Mutating a minibinder against a PaaI family thioesterase

The target was a PaaI family thioesterase from an Anaerolineales bacterium.

Target sequence: MDFSSFPPEFVQQMQTLMADGDLKLPPPIFNEMNGEFIDLDMDAKTMTVRFPVQERFQNPMGYMQGGMIAAAIDNVIGPLSFMVAAPNVTKTMEVTYLRPIPAMVTQITVKAAFVEQNGRELIFTADVMRDDGAKFAQARSVNVLLKKKRPSS

Starting binder sequence: DVRLTRDELREMLRILDNLERYARRNFKNPADRRILQKLIDVARRAANDLLANFDDPDDDDPLRLIFIFSIVLAFFDNRAKRERAEARRRRRRR

Predicted structure:
């Protein structure tokens, strides 16, 4: 993480705290997609993030690539999941592409919601929308809680 | 296995307090201040819970806290950059 935007007195504190090299903080793909947090609702357990549609994420016809749409969805479900639950990883993600995202669309909004926990599985949904709320895509994700390592017992 | 000491947790809480104070003074967009506050509140609760249960090592709470903390930092960095760019534009107008 580049700390150039932080007050200088905080930089050393953050560098010392993050000297543990086991974690990639923040996730590298999150920086590449330039997500803009719009809302977090801890009561409804929803998170809303806006992403610019970058030219490099488009196919030769100018449509946003389906894999990059899925990446945007996961970049909202992931942070939401850590806000509302214990650490977890994606097991499956099903994306339904309802209509293409053409080049004239300069940004998309992703709203993810936590639905329920079923044992060690966490169920999320997400909608990918244009500014007026019409849907480009929707998704359902099943995430699995990470296994805890235990000492001798 | 990620572990945090009590001193590290307290330092994370001090950093959160400092970011909150900085945003109150320097972020002009109320929506940005509101979102940052929500993210900080989640991180602060996670840190305080971990402090309250510090002697229970079976939790993945340190990993979760570090992840949440990183999201707070990423949001702050993004908005601080935007605020500087807007301030430069205002100065150029006269």
């Amino acid at each position: 993480m580049d700390f150039s935007s932080f007050p200088p007195e905080f930089v050393q504190q953050m560098q010392t705290l993050m000297a543990d090299g086991d974690l990639k903080l923040p996730p590298p793909i999150f920086n590449e997609m330039n997500g803009e947090f719009i809302d977090l609702d801890m009561d409804a357990k929803t998170m809303t993030v806006r992403f610019p549609v970058q030219e490099r994420f488009q196919n030769p016809m100018g449509y946003m690539q389906g894999g990059m749409i899925a990446a945007a969805i996961d970049n909202v479900i992931g942070p939401l999941s850590f806000m509302v639950a214990a650490p977890n990883v994606t097991k499956t993600m099903e994306v339904t592409y309802l209509r293409p995202i053409p080049a004239m669309v300069t940004q998309i909004t992703v709203k993810a919601a936590f639905v329920e926990q079923n044992g060690r599985e966490l169920i999320f949904t997400a909608d990918v929308m244009r500014d007026d709320g019409a849907k480009f895509a929707q998704a359902r994700s099943v995430n699995v809680l990470l296994k805890k390592k235990r000492p001798s017992s | 296995d990620v572990r945090l000491t009590r001193d590290e947790l307290r330092e994370m809480l001090r950093i959160l307090d400092n970011l909150e104070r900085y945003a109150r003074r320097n972020f002009k967009n109320p929506a940005d201040r509101r979102i940052l506050q929500k993210l900080i509140d989640v991180a602060r609760r996670a840190a305080n819970d971990l402090l309250a249960n510090f002697d229970d090592p079976d939790d993945d709470d340190p990993l979760r806290l570090i992840f949440i903390f990183s999201i707070v930092l990423a949001f702050f960095d993004n908005r601080a950059k935007r605020e500087r760019a807007e301030a430069r534009r205002r100065r150029r107008r006269r």

All structures were modelled, and computation rather than measurement decided whether a mutation strengthened binding, weakened it or left it alone.

The first variant was E11L+D58T. In the binder's first helix, E11 lay against target Q13, while loop residue D58 formed a salt bridge with target R150. Predicted binding stayed level, and the starting design remained the incumbent. The leucine added contacts with target T16 and L17, whereas the threonine found no stable partner. Either both changes mattered little or they offset each other.

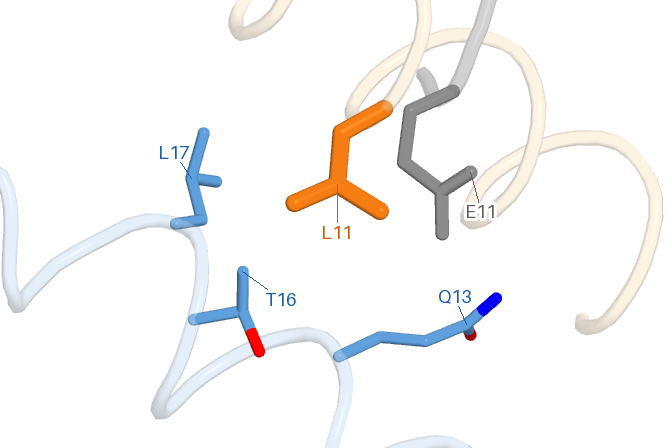
E11L beside target Q13, T16 and L17, with the old side chain gray, the new one orange and target residues blue. Here and below, any dashes link polar atoms that lie close in one sampled model; some don't hold up in repeat predictions, and the text doesn't count them.

R64M+R79Y replaced two arginines in the binder's third helix. R64 hydrogen-bonded to the target backbone at F82, M83 and A85 and rested on F82 and P87; R79 paired with target E36 and bonded to the backbone of F37. The pair was predicted to diminish binding sharply and was discarded. Methionine only grazed the target, and tyrosine made no lasting contact. Neither can reproduce arginine's fan of hydrogen-bond donors, which probably explained the loss.

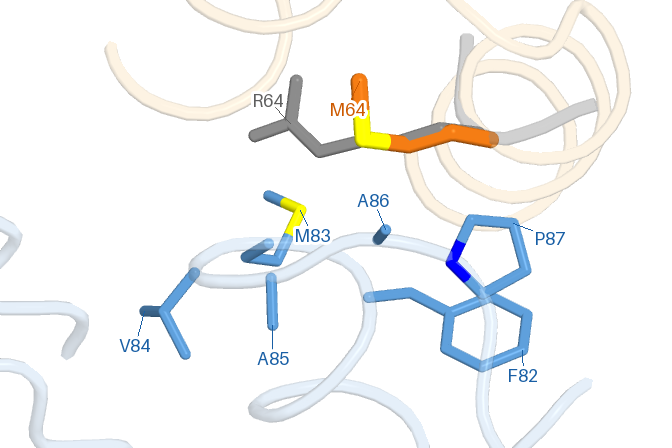
R64M near target F82, M83, A85 and P87.

In L39M+S70T+F76V, the binder's L39, in helix two, had brushed target L40 and M83, while S70 met P26 and F76 covered F6 and P7. No appreciable change in binding was predicted, so the incumbent stayed. Methionine reached target F37 and M83, threonine kept P26, and valine held only F6. Small gains and losses in packing may have balanced.

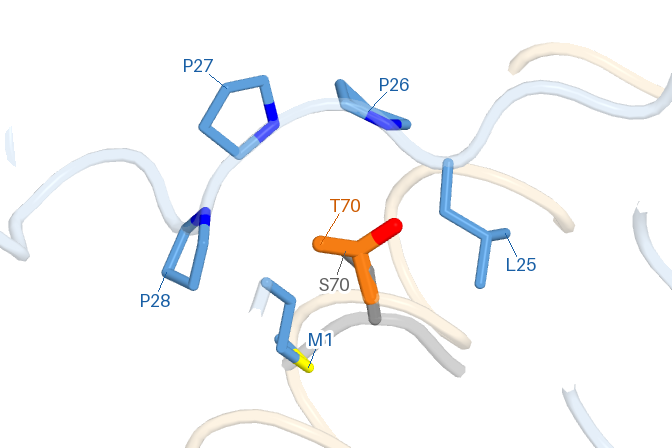
S70T beside target L25, P26 and P27.

E11D+I66G shortened the binder side chain facing target Q13 and removed the one, in helix three, lying on target L23 and L25. The variant was predicted to preserve binding and was not adopted. Both replacements scarcely reached their former partners, suggesting that those contacts had contributed little.

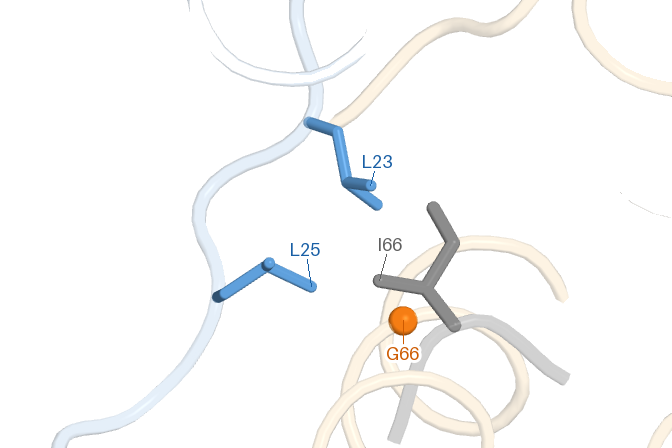
I66G opposite target L23 and L25.

Next came K38R+D60Q+D77Y. Binder K38 formed a salt bridge with target D39 and a hydrogen bond to the L40 backbone; in helix three, D60 touched target P87 and D77 touched F6. Together the mutations were predicted to diminish binding, and they were dropped. Arginine retained the lysine's interactions, glutamine left P87, and tyrosine added a hydrogen bond to target S5. Binder L19 lost target F6, perhaps because the bulky ring disturbed that area, but the contacts gave no clear cause.

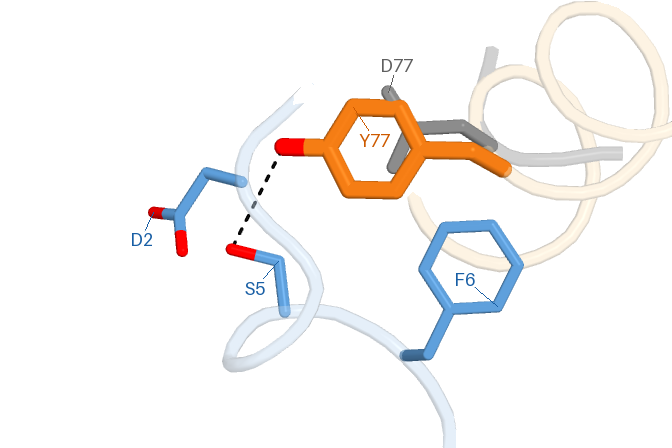
D77Y near target D2, S5 and F6.

I35L+D56E combined a mutation in the binder's second helix, where I35 lay along target strand residues F37, I38 and D39, with one in a loop that had no regular partner. The calculations predicted a boost in binding, making this the new incumbent. Leucine extended the contact to target L40, and glutamate just reached R150. Branching farther from the backbone may have suited both the helix and the strand surface, although neither mutation was tested alone.

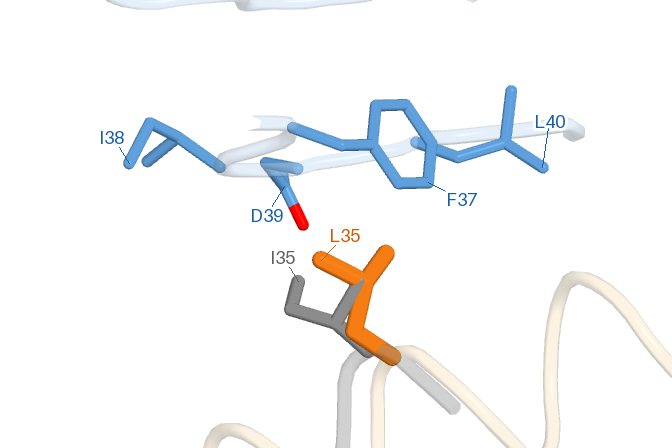
I35L along target F37, I38, D39 and L40.

I15N+R64L+I68R altered binder I15, which in helix one touched target F10, Q13, M14 and L17, along with the backbone-bonding R64 and nearby I68, which lay on M83. Binding was predicted to diminish, and the incumbent stood. The binder shifted on the target. Asparagine bonded to Q13 but gave up M14 and L17, while L64 offered only nonpolar contact. The new R68 bonded to the target's F82 backbone, apparently too little to compensate.

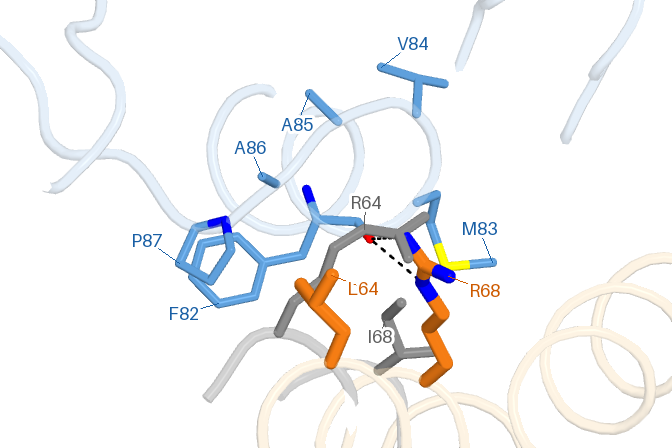
R64L and I68R beside target F82 through P87.

D60E+I66R+N78Q lay wholly in the binder's third helix. D60 had contacted target P87 and K147, I66 had contacted L23, and N78 had no consistent partner. This combination was predicted to boost binding and became the incumbent. Glutamate stayed by K147, while arginine and glutamine hydrogen-bonded to the target backbone at L17 and G35, respectively. Longer polar side chains plausibly reached groups their predecessors could not, but their separate contributions were unresolved.

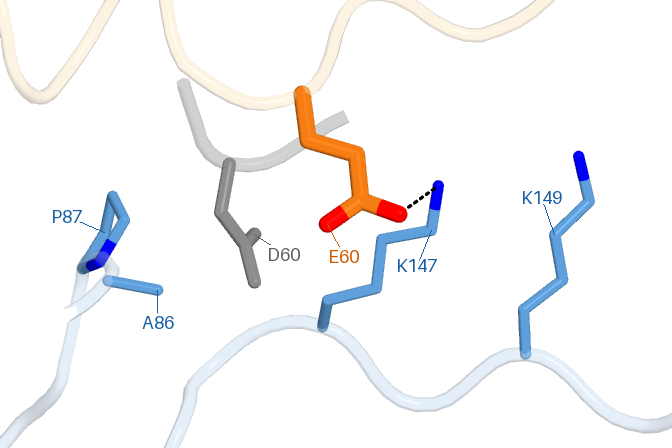
D60E near target P87, K147 and K149.

L39F+F75V moved an aromatic ring from the binder's third helix to its second. L39 still only skimmed target L40 and M83, and F75 lay against target F37. A boost in binding was predicted, and both mutations were carried forward. The new F39 contacted target F37, L40, M47 and M83, while V75 kept F37; binder R66 also gained a salt bridge with target D20. The ring probably filled this hydrophobic patch more fully than leucine or methionine had, with the smaller valine perhaps making room.

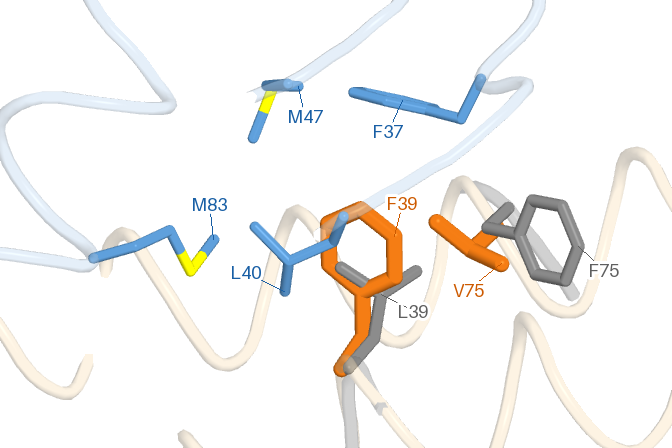
L39F and F75V around target F37, L40, M47 and M83.

L63I+F67K changed two hydrophobic residues in helix three. Binder L63 touched target L23 and P87, and F67 spanned L25, P27, P79 and F82. Predicted binding was essentially unaltered, and the incumbent was kept. Isoleucine retained only P87 and lysine only F82. New contacts from binder I71 to target P79 and from binder A74 to P26 may have made up for the missing ring.

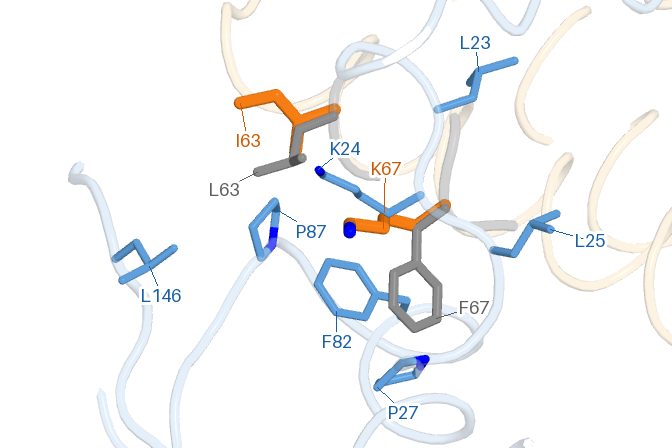
F67K and L63I near target L23, L25, P27, F82 and P87.

In V2E+E60S, the valine near the binder's N-terminus had touched target L23, and E60 had rested on P87. These mutations were predicted neither to boost nor to diminish binding, and were left aside. E2 made only glancing contact with target D22 and L23, and serine still met P87. Both positions seemed peripheral.

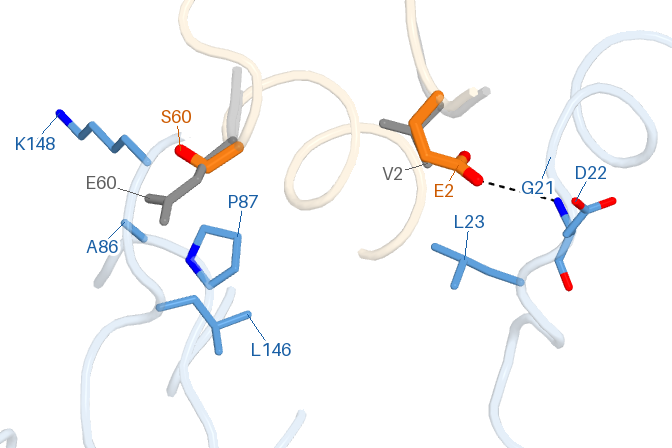
E60S and V2E near target D22, L23 and P87.

R64L+S70E replaced the binder arginine bonded to target F82, M83 and A85, and the serine nestled against M18, L25 and P26. The prediction was for diminished binding, so the incumbent remained. Leucine kept contact with F82 and P87 but could make none of the hydrogen bonds. Glutamate lost P26 and placed a charge against nonpolar M18 and L25. Either change could have been costly.

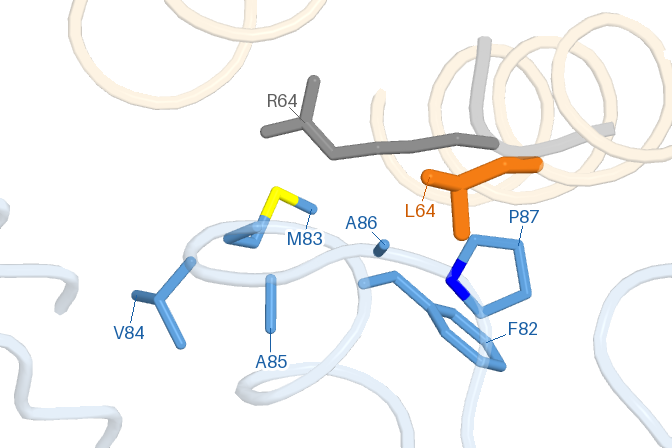
R64L beside target F82, M83, A85 and P87.

N18R+I68V involved binder N18, in helix one against target F10, and I68, against F82 and M83. Binding was predicted to hold steady, and the variant was not retained. Arginine added a salt bridge with target E9, and valine preserved both hydrophobic contacts. A charge pair on a probably solvent-exposed edge may have been worth little.

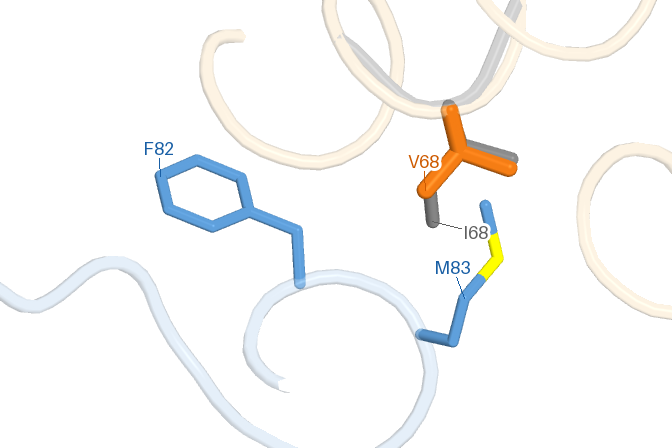
I68V against target F82 and M83.

R66K+K81L exchanged two basic residues in the binder's third helix. R66 bonded to the target's L17 backbone, paired with D20 and touched L23; K81 hardly reached S5. The incumbent stayed, as predicted binding was comparable. Lysine kept only the D20 salt bridge, and leucine settled against S5. The hydrogen bond to L17 therefore appeared dispensable.

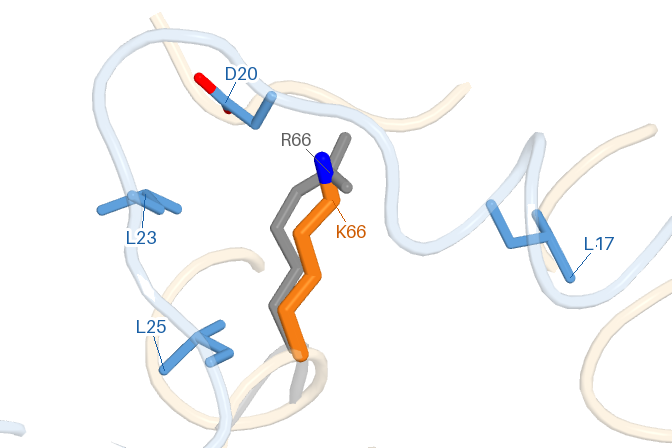
R66K near target L17, D20 and L23.

I15L+K38E+E60L touched all three binder helices. I15 lay on target Q13 and M14, K38 engaged D39 and the L40 backbone, and E60 met P87. The net predicted effect on binding was negligible, and the incumbent was unchanged. E38 lost both polar interactions, but L15 added target F10 and L60 added L146 and K148. The extra packing may have offset the charge reversal, or the salt bridge may have mattered little.

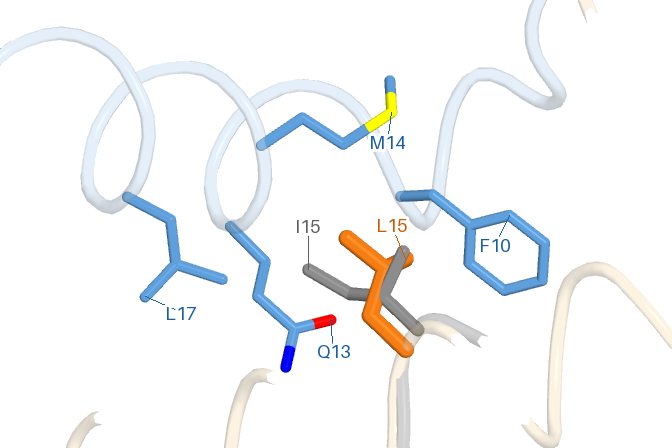
I15L among target F10, Q13, M14 and L17.

L19N+R64G+I68M changed binder L19, in helix one against target F6, together with R64 and I68, which both engaged F82 and M83. The set was predicted to diminish binding and was rejected. Asparagine and glycine were left almost out of contact, and methionine held only M83. Loss of the arginine's backbone bonds was again a likely cause, possibly compounded by poorer packing and by glycine's tendency to loosen a helix.

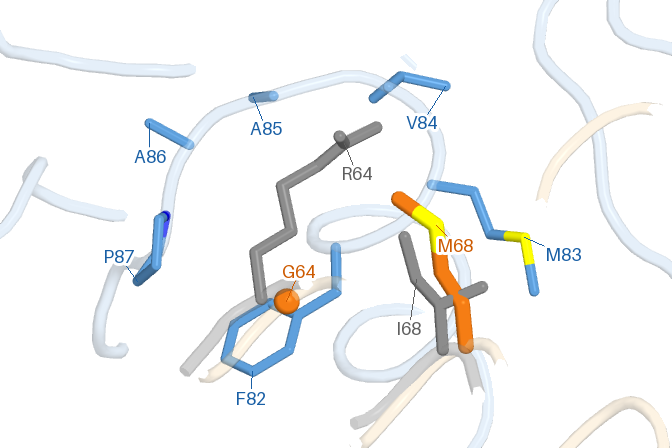
R64G and I68M beside target F82 through P87.

R79M+K81T replaced the binder arginine that engaged target E36 and the F37 backbone, and the lysine at the fringe of S5. Predicted binding barely moved, leaving the incumbent in place. Methionine found no persistent partner, and threonine remained marginal, while binder Q78 lost its bond to G35 but leaned on target E36 and F37. This tolerance suggested that R64M had driven the large predicted loss in R64M+R79Y, although tyrosine at 79 could have carried its own penalty.

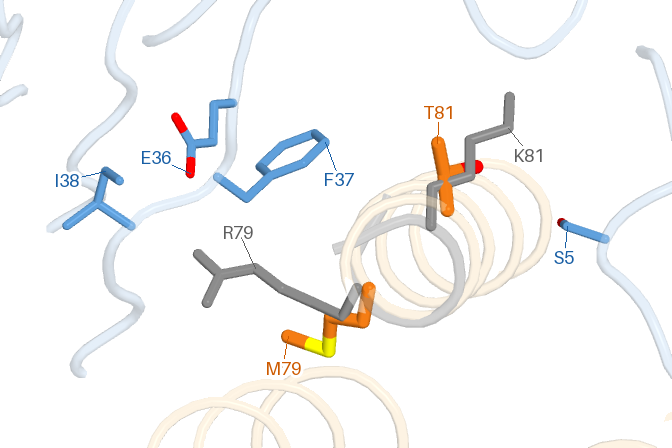
R79M and K81T near target S5, E36 and F37.

The best design overall was the incumbent established by L39F+F75V, carrying I35L+L39F+D56E+D60E+I66R+F75V+N78Q. It was predicted to boost binding greatly relative to the start, and its interface was modelled with confidence.

Final binder sequence: DVRLTRDELREMLRILDNLERYARRNFKNPADRRLLQKFIDVARRAANDLLANFDEPDDEDPLRLRFIFSIVLAVFDQRAKRERAEARRRRRRR

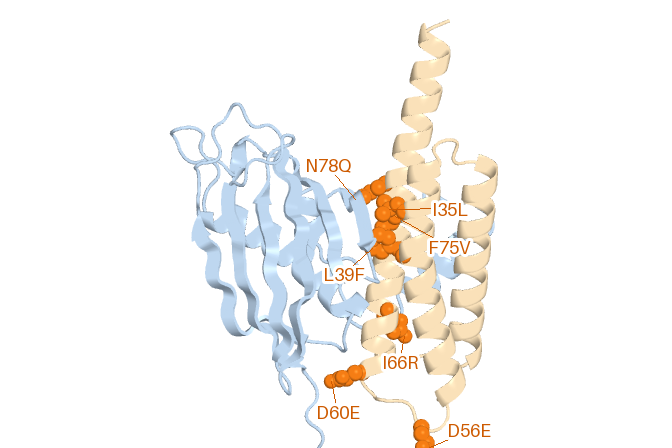
The final complex, with the target pale blue, the binder pale orange and side chains that differ from the start as orange spheres.

For this target, the predictions favored hydrophobic packing combined with hydrogen bonds to exposed backbone. The clearest preference was for arginine at binder position 64, facing the target backbone at F82, M83 and A85: every variant that replaced it lost predicted binding, though each also carried other mutations. Against the target patch of F37, L40, M47 and M83, the predictions favored phenylalanine at binder 39 paired with valine at 75, and leucine nearby at 35. Long polar residues accompanied another gain, with arginine or lysine suiting binder 66 beside target D20, and glutamine at 78 reaching the backbone around G35 and F37. Isoleucine or valine served at binder 68, and isoleucine or leucine at 15.

Binder positions 2, 11, 18, 60 and 81 appeared permissive, and salt bridges to target E9 or R150 showed no clear value. The predictions chiefly discouraged giving up R64 for a side chain unable to donate hydrogen bonds. Less certainly, because these mutations came only in combinations, they disfavored asparagine at binder 15 or 19, arginine at 68, glutamate at 70 and tyrosine at 77.